# Fitting a helical minibinder to EspH

The site on EspH, an ESX-1 secretion-associated protein from Mycobacteriaceae, poses a mixed chemical problem. Its helices and loops present methionines, aromatic rings and aliphatic side chains, with acidic residues among them. A binder has to cover the greasy surface while leaving those charges either paired or in water.

Target sequence: MPLIDPGDDWEDAGSDLDALVAPEEDPGPEIPVVQVTNPSGTITITANLDGSIARVALTPAVTRWTESELAAAITELAEVAAKRATAVMHVTVVEMFVAQGVDRTEAREFVSSNMPFATPAQADAALEELSARYAHEGR

Starting minibinder, 66 residues: MSKEEKKKRMKKWVKDNLGLFAQLVKLRAKLKNEGDKLTEEERKEVKREIKEYEKELGEELKKAMQ

Predicted starting complex, target first:
Amino acid sequence: MPLIDPGDDWEDAGSDLDALVAPEEDPGPEIPVVQVTNPSGTITITANLDGSIARVALTPAVTRWTESELAAAITELAEVAAKRATAVMHVTVVEMFVAQGVDRTEAREFVSSNMPFATPAQADAALEELSARYAHEGR
Amino acid sequence: MSKEEKKKRMKKWVKDNLGLFAQLVKLRAKLKNEGDKLTEEERKEVKREIKEYEKELGEELKKAMQ
């Protein structure tokens, strides 16, 4: 019996896959990363798939901010980037369990309860909250 | 095997195989984002590569859970 068709298994991760890029700085084995830029375009965070932060890029526009304001913005954006990156891992690990014959609902519950990965819904919500805050505060 | 030991081994399996998971992510993104631009032969090759990585990850999982 054929395993699940790989091309069809990723519908739930569609928006999270859109955030993936190849690493700009070192294209070695082309391990994908997630990049998130705040709505004003002044800060870009690059996160590895395990949620660790690979890079923080700032434009000169941030020099007008206090150090506390900048630190808070970087922290918030890094949390969003980590959630988006680990949500890709969440789906990938779930799909591997499904490929091994595990019920999809059970696989999702196991990963959510036992691994430090955000769900796709949590990642989407974090990005939406960031966008909403920009509309109110301009950052 | 205890629940705690299973959790520990599964977390280790993910950590030890991040490169393989990353290759799966890359290939599936290619099918989703560029699939309409690939020839049928190219799509078959990408799907074959995905199956090879899935097989390798499954074998690593069996080893980790022994």
């Amino acid at each position: 019996m054929p395993l699940i068709d790989p091309g069809d298994d990723w519908e739930d991760a569609g928006s999270d896959l859109d955030a993936l890029v190849a690493p700009e700085e070192d294209p070695g084995p082309e391990i994908p990363v997630v990049q998130v830029t705040n709505p004003s375009g002044t800060i870009t965070i690059t996160a590895n798939l395990d949620g660790s932060i690979a890079r923080v890029a700032l434009t000169p526009a941030v020099t007008r901010w206090t150090e506390s304001e900048l630190a808070a913005a970087i922290t918030e954006l890094a949390e969003v980037a980590a959630k988006r990156a680990t949500a890709v891992m969440h789906v990938t690990v779930v799909e591997m369990f499904v490929a091994q014959g595990v019920d999809r609902t059970e696989a999702r519950e196991f990963v959510s309860s036992n691994m430090p990965f955000a769900t796709p819904a949590q990642a989407d919500a974090a990005l939406e909250e960031l966008s909403a805050r920009y509309a109110h505060e301009g950052r | 095997m205890s629940k705690e030991e299973k959790k520990k081994r599964m977390k280790k399996w993910v950590k030890d195989n991040l490169g393989l998971f990353a290759q799966l992510v890359k290939l599936r993104a290619k099918l989703k984002n560029e699939g309409d631009k690939l020839t049928e032969e190219e799509r078959k090759e990408v799907k074959r590569e995905i199956k090879e990585y899935e097989k390798e990850l499954g074998e690593e999982l069996k080893k980790a859970m022994q």

Every structure here is a computational prediction, and every outcome is calculated from the modelled interface rather than measured. Each variant is made from the current lead and compared with it, beginning with the starting design. Substitutions are always in the binder, and the residues it touches belong to EspH.

## 1. p.Phe21Tyr and p.Lys51Trp

Binder Phe21, in the first helix, rests on target Met89, Thr92 and Val93, while Lys51, in the second, has no steady partner. What do tyrosine and tryptophan do here?

The variant ranks worse, and its placement is uncertain. A hydroxyl may suit that largely nonpolar patch poorly, though the tryptophan could also be responsible.

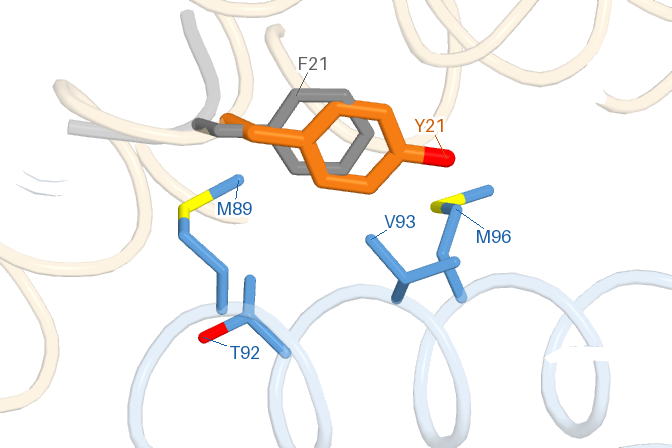
Binder p.Phe21Tyr, with the old side chain gray, the new one orange, and target Met89, Thr92, Val93 and Met96 blue. Throughout, dashed lines are the polar contacts of just the one model drawn; only those that persist from model to model count as bonds in the text.

## 2. p.Leu31Glu and p.Leu61Met

Leu31, in the first helix, makes no lasting contact, and Leu61, in the second, grazes target Phe97. How do glutamate and methionine compare?

They rank far better, and this variant becomes the current lead. Met61 packs against Phe97 and Glu31 brushes Leu3, while binder Lys6 and Lys11 reach Phe110 and Pro116. Flexible methionine may fit the ring more closely, and glutamate may suit an exposed position, but their effects are not separated.

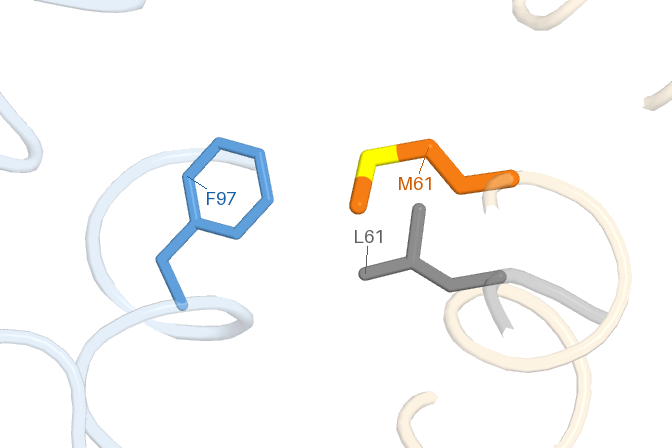
Binder p.Leu61Met beside target Phe97.

## 3. p.Lys32Gly

Lys32, late in the first helix, lies against target Ile4, Gly14 and Leu17 and forms a salt bridge with Asp18. What follows when its side chain goes?

The result ranks far worse. Gly32 holds none of those partners, and the binder shifts. Lost packing and charge pairing are the likely cause, perhaps compounded by glycine's low helix propensity.

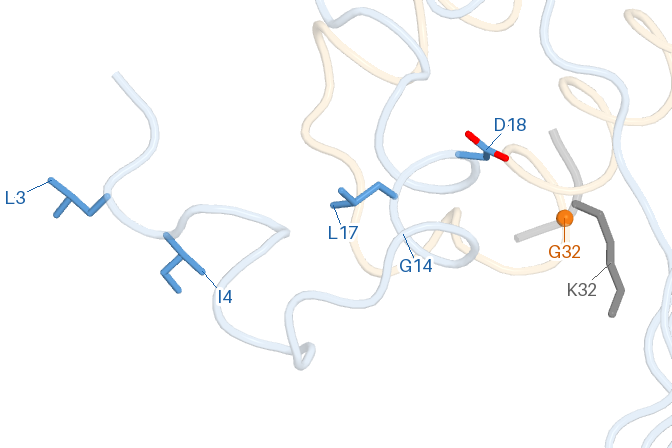
Binder p.Lys32Gly with target Ile4, Gly14, Leu17 and Asp18.

## 4. p.Lys7Val

Early in the first helix, Lys7 leans on target Asn114. How does a short, branched valine fare?

It ranks far worse. Val7 still meets Asn114, but nearby contacts rearrange, with binder Lys6, Met10 and Lys11 losing Phe110, Met115 and Pro116, respectively. Lysine's reach and positive charge may matter against this acidic target.

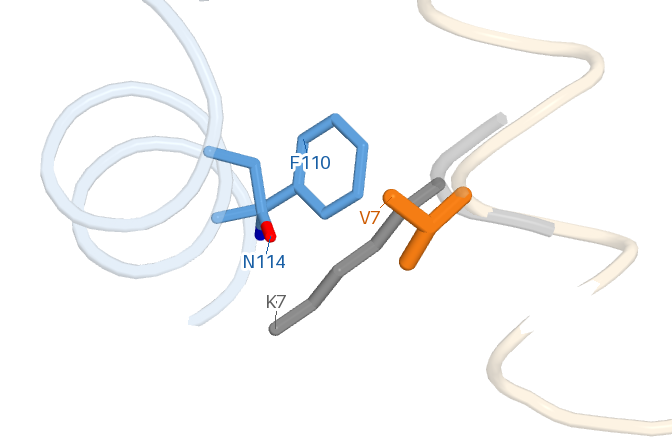
Binder p.Lys7Val near target Phe110 and Asn114, with the old binder laid onto the new pose.

## 5. p.Trp13Val

Trp13, in the first helix, covers target Val93 and Met96. What does a much smaller side chain do?

This variant ranks better and takes over as the current lead. Val13 only skims Phe97, but binder Met10 now meets that ring, Lys7 reaches Phe110, and Lys6 pairs with Glu106, while some other contacts lapse. Removing bulk may let the helix settle more favorably.

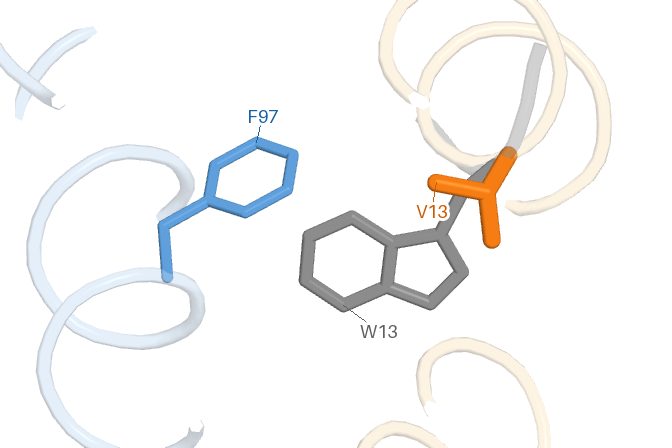
Binder p.Trp13Val near target Phe97, with the old binder laid onto the new pose.

## 6. p.Phe21Lys and p.Leu24Phe

Phe21 sits on target Met89, Thr92, Val93 and Met96, and nearby Leu24 also touches Met96. What if they become lysine and phenylalanine?

The pair ranks far worse, with no reliable binding arrangement predicted. Putting a charge on a hydrophobic patch is a plausible cost, although crowding by Phe24 cannot be excluded.

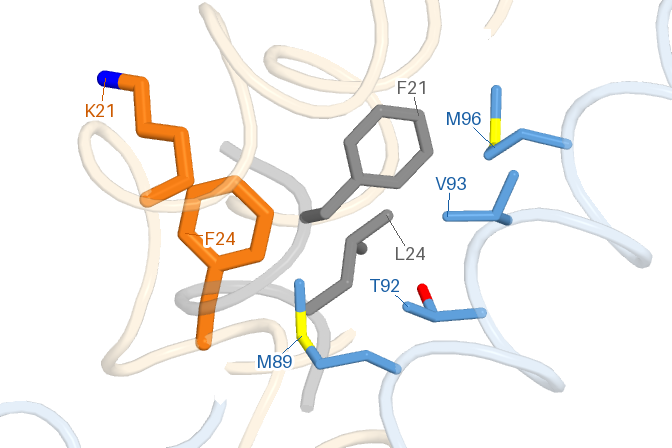
Binder p.Phe21Lys and p.Leu24Phe laid onto the earlier design's pose, with target Met89, Thr92, Val93 and Met96.

## 7. p.Arg28Gly and p.Asn33Arg

In the first helix, Arg28 lies against target Trp10, and Asn33 hydrogen-bonds to the backbone of Leu17. How do glycine and arginine perform?

Together they rank far worse. Gly28 scarcely reaches Trp10, and Arg33 bonds to the backbone of Leu20 instead. Uncovering the tryptophan, loosening the helix or moving the hydrogen bond could each contribute.

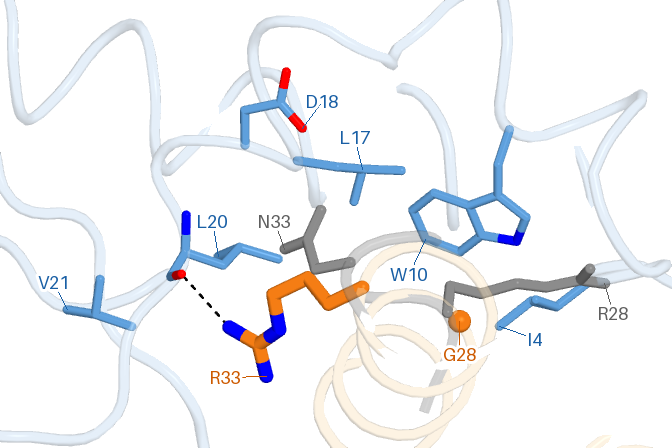
Binder p.Arg28Gly and p.Asn33Arg with target Trp10, Leu17, Asp18 and Leu20.

## 8. p.Asn33Val and p.Glu54Leu

Asn33 bonds to the target backbone at Leu17, while Glu54, in the second helix, touches Met96. What happens when both turn nonpolar?

The design ranks far worse. Valine's side chain cannot make the hydrogen bond, and although Leu54 keeps Met96, binder Leu24 and Met61 lose it. The missing bond is one likely cost, and the missing carboxylate may be another.

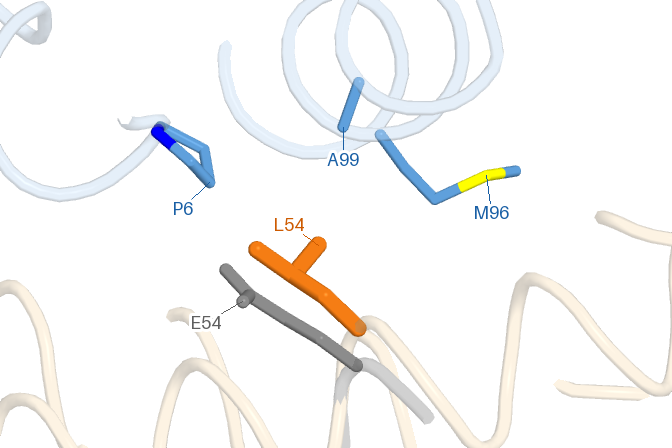
Binder p.Glu54Leu with target Pro6, Met96 and Ala99.

## 9. p.Lys11Ala and p.Arg28Tyr

Lys11, in the first helix, contacts target Phe110, Asn114 and Met115, and Arg28 contacts Trp10. Where do alanine and tyrosine leave the design?

It ranks about the same, so the current lead stays. Ala11 barely reaches the old partners, whereas Tyr28 keeps Trp10 and adds Thr92 and Glu95. A gain may offset a loss, or both substitutions may simply be tolerated.

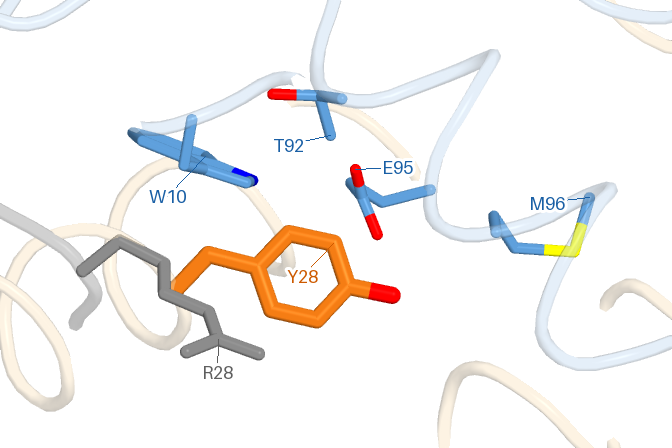
Binder p.Arg28Tyr with target Trp10, Thr92, Glu95 and Met96.

## 10. p.Arg28Lys and p.Glu31Leu

Arg28 rests on target Trp10, and Glu31 on Leu3. What comes of lysine at the first position and a return to leucine at the second?

The ranking hardly moves, and neither is kept. Lys28 still covers Trp10, as a long cationic side chain can, while Leu31 lets go of Leu3. This hints that position 61 matters more than 31 in variant 2.

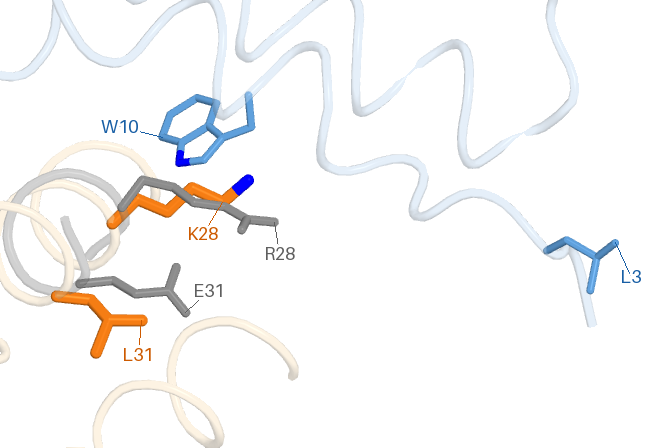
Binder p.Arg28Lys and p.Glu31Leu with target Leu3 and Trp10.

## 11. p.Lys11Asn and p.Leu57Tyr

Lys11 spans target Phe110, Asn114 and Met115, and Leu57, in the second helix, meets Met96. How do asparagine and tyrosine compare?

They rank far worse. Asn11 touches Pro116 instead, Tyr57 stays on Met96, and binder Lys6 loses its salt bridge. Since variant 9 tolerates alanine at 11 and the loss of that bridge, asparagine's weaker helix preference or tyrosine's bulk seems a likelier cause.

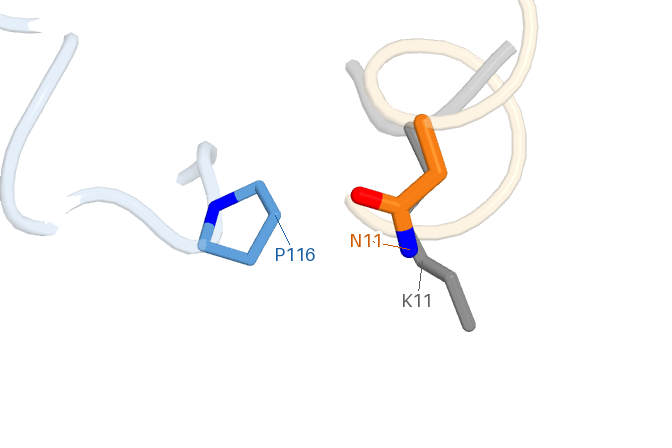
Binder p.Lys11Asn near target Pro116, with the old binder laid onto the new pose.

## 12. p.Val25Ile and p.Met61Phe

Val25, in the first helix, nestles among target Leu49, Val88 and Thr92, while Met61 touches Met96, Phe97 and Gln100. What does extra hydrophobic bulk do?

The variant ranks about level and is not carried forward. Ile25 keeps the same partners, and Phe61 trades Gln100 for Val93 and Met115. Both sites appear to accept larger side chains, with contacts elsewhere both gained and lost.

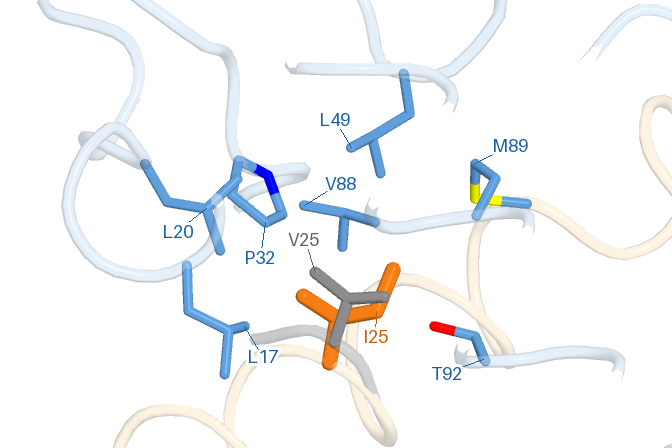
Binder p.Val25Ile among target residues including Leu49, Val88 and Thr92.

## 13. p.Lys32Val

Lys32 runs along target Ile4, Gly14 and Leu17 and pairs with Asp18. How does valine fare in its place?

Valine ranks far worse. The binder shifts, leaving Val32 only a glancing contact with Arg84. Taken with the glycine result, this suggests that the position needs length, positive charge or both.

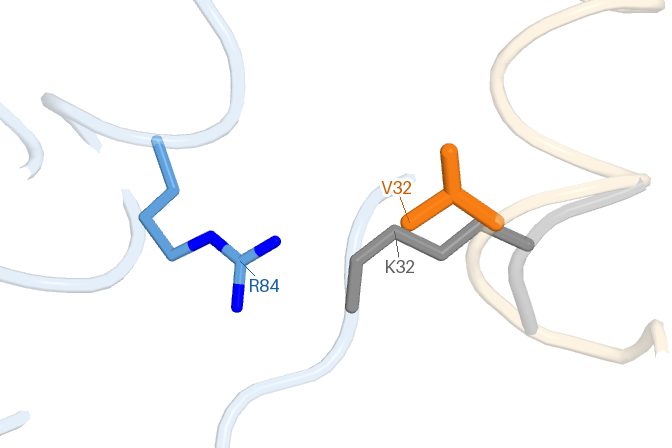
Binder p.Lys32Val near target Arg84, with the old binder laid onto the new pose.

## 14. p.Glu54Phe

Glu54 lies against target Met96. What does an aromatic ring do here?

The substitution ranks far worse, and the binder cannot be placed with confidence, so contacts offer no explanation. Together with the leucine in variant 8, it suggests a preference for a polar residue at 54.

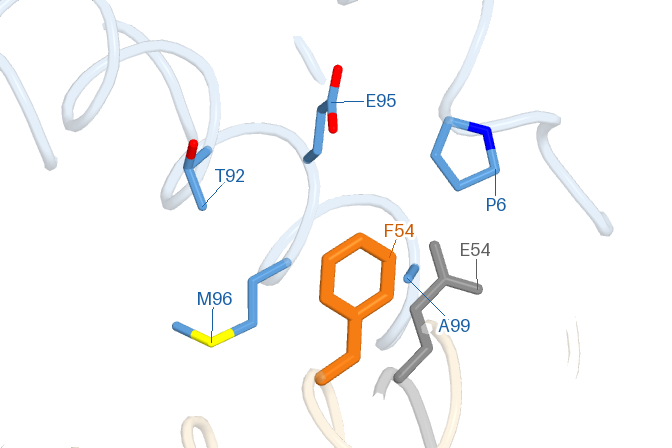
Binder p.Glu54Phe with target Pro6, Thr92, Glu95, Met96 and Ala99.

## 15. p.Glu31Leu and p.Met61Phe

Glu31 touches target Leu3, and Met61 lies across Met96, Phe97 and Gln100. What do leucine and phenylalanine do together?

The ranking is essentially unchanged, and the current lead stands. Leu31 has no steady partner, while Phe61 adds Val102. Binder Leu24 and Glu54 lose Met96, which may cancel any benefit from the ring.

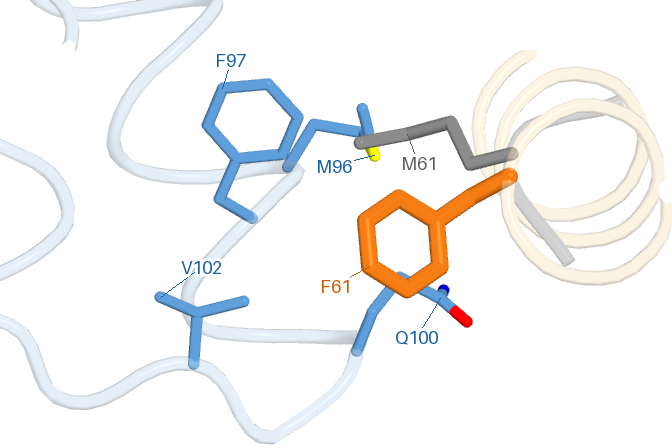
Binder p.Met61Phe with target Met96, Phe97, Gln100 and Val102.

## 16. p.Lys7Tyr and p.Lys62His

Lys7 contacts target Phe110 and Asn114, while Lys62, late in the second helix, grazes Gln100. What if both lysines give way to rings?

This design ranks far worse, with no dependable pose. The valine result makes position 7 the likelier source, possibly through lost charge, but His62 may share the cost.

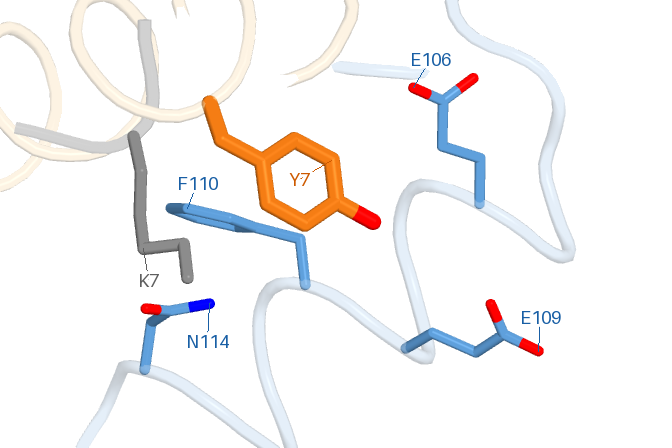
Binder p.Lys7Tyr with target Glu106, Glu109, Phe110 and Asn114.

## 17. p.Lys26Arg and p.Met61Phe

Lys26, in the first helix, hydrogen-bonds to the backbone of target Pro29 and touches Glu30 and Pro32. Met61 meets Met96, Phe97 and Gln100. How do arginine and phenylalanine fare?

They rank better, and both enter the current lead. Arg26 lies along all three loop residues without the hydrogen bond, and Phe61 keeps methionine's partners. Because other Phe61 variants rank level, arginine's flat guanidinium group against the loop may be the difference, though it is never tested alone.

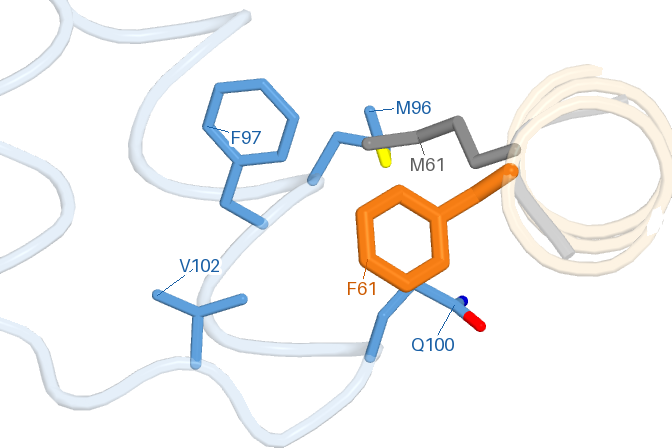
Binder p.Met61Phe beside target Met96, Phe97, Gln100 and Val102.

## 18. p.Val25Ile

Val25 sits among target Leu49, Val88 and Thr92. What does isoleucine do on its own?

It ranks about the same, and valine stays. Ile25 adds Met89 and binder Leu24 reaches Thr92, so the pocket seems to accommodate the extra carbon without rewarding it.

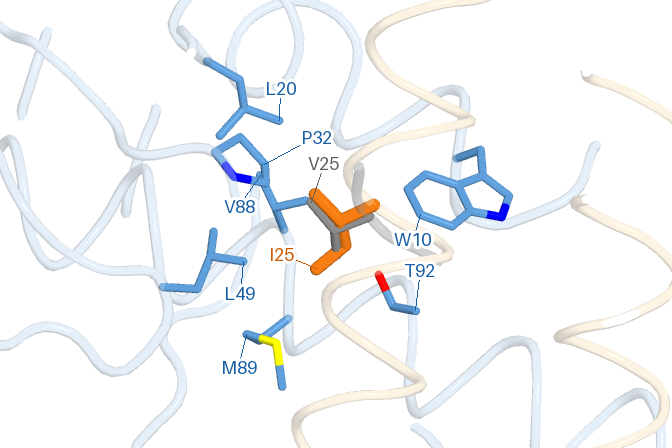
Binder p.Val25Ile with target Leu49, Val88, Met89 and Thr92.

## 19. p.Arg28Phe and p.Leu57Ala

Arg28 covers target Trp10, and Leu57 touches Met96. What follows with phenylalanine and alanine?

The combination ranks far worse. Both contacts persist, although binder Ala29 loses Leu20, so the contacts explain little. With tyrosine tolerated at 28 in variant 9, thinner packing from Ala57 is a reasonable but unproven cause.

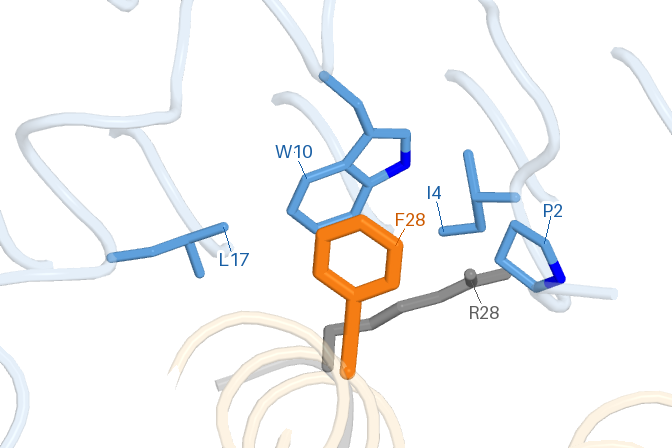
Binder p.Arg28Phe with target Pro2, Ile4, Trp10 and Leu17.

## What EspH asks of a binder

The best design overall is variant 17, which ranks far better than the start and has a confidently predicted interface. Relative to the start, it carries p.Trp13Val, p.Lys26Arg, p.Leu31Glu and p.Leu61Phe.

Final sequence: MSKEEKKKRMKKVVKDNLGLFAQLVRLRAKEKNEGDKLTEEERKEVKREIKEYEKELGEEFKKAMQ

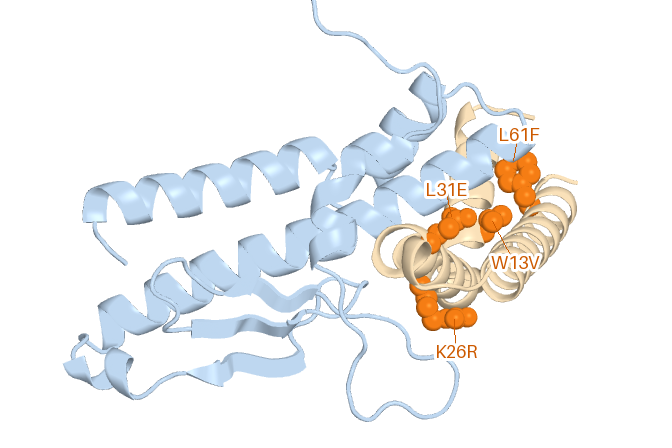
The whole final complex, with the target pale blue, the binder pale orange and side chains that differ from the start as orange spheres.

The predictions favor a hydrophobic center. Binder Phe21 and a valine or isoleucine at 25 cover the target helix around Thr92. Met10, Val14, Leu57 and a methionine or phenylalanine at 61 surround target Met96 and Phe97, while position 13 does better with valine than with tryptophan.

Around that center, they favor mostly long or polar side chains. The clearest cases are binder Lys32, paired with target Asp18, and Lys7, beside Phe110, followed by Glu54. Paired substitutions give more tentative support to Arg26 on the proline-rich loop, Asn33 at the Leu17 backbone, and arginine, lysine or tyrosine at 28 against Trp10.

The modelled results argue against shortening Lys7 or Lys32 and against making position 54 hydrophobic. Less directly, they discourage adding polarity at 21, placing glycine at 28, and swapping Leu57 for something much larger or smaller.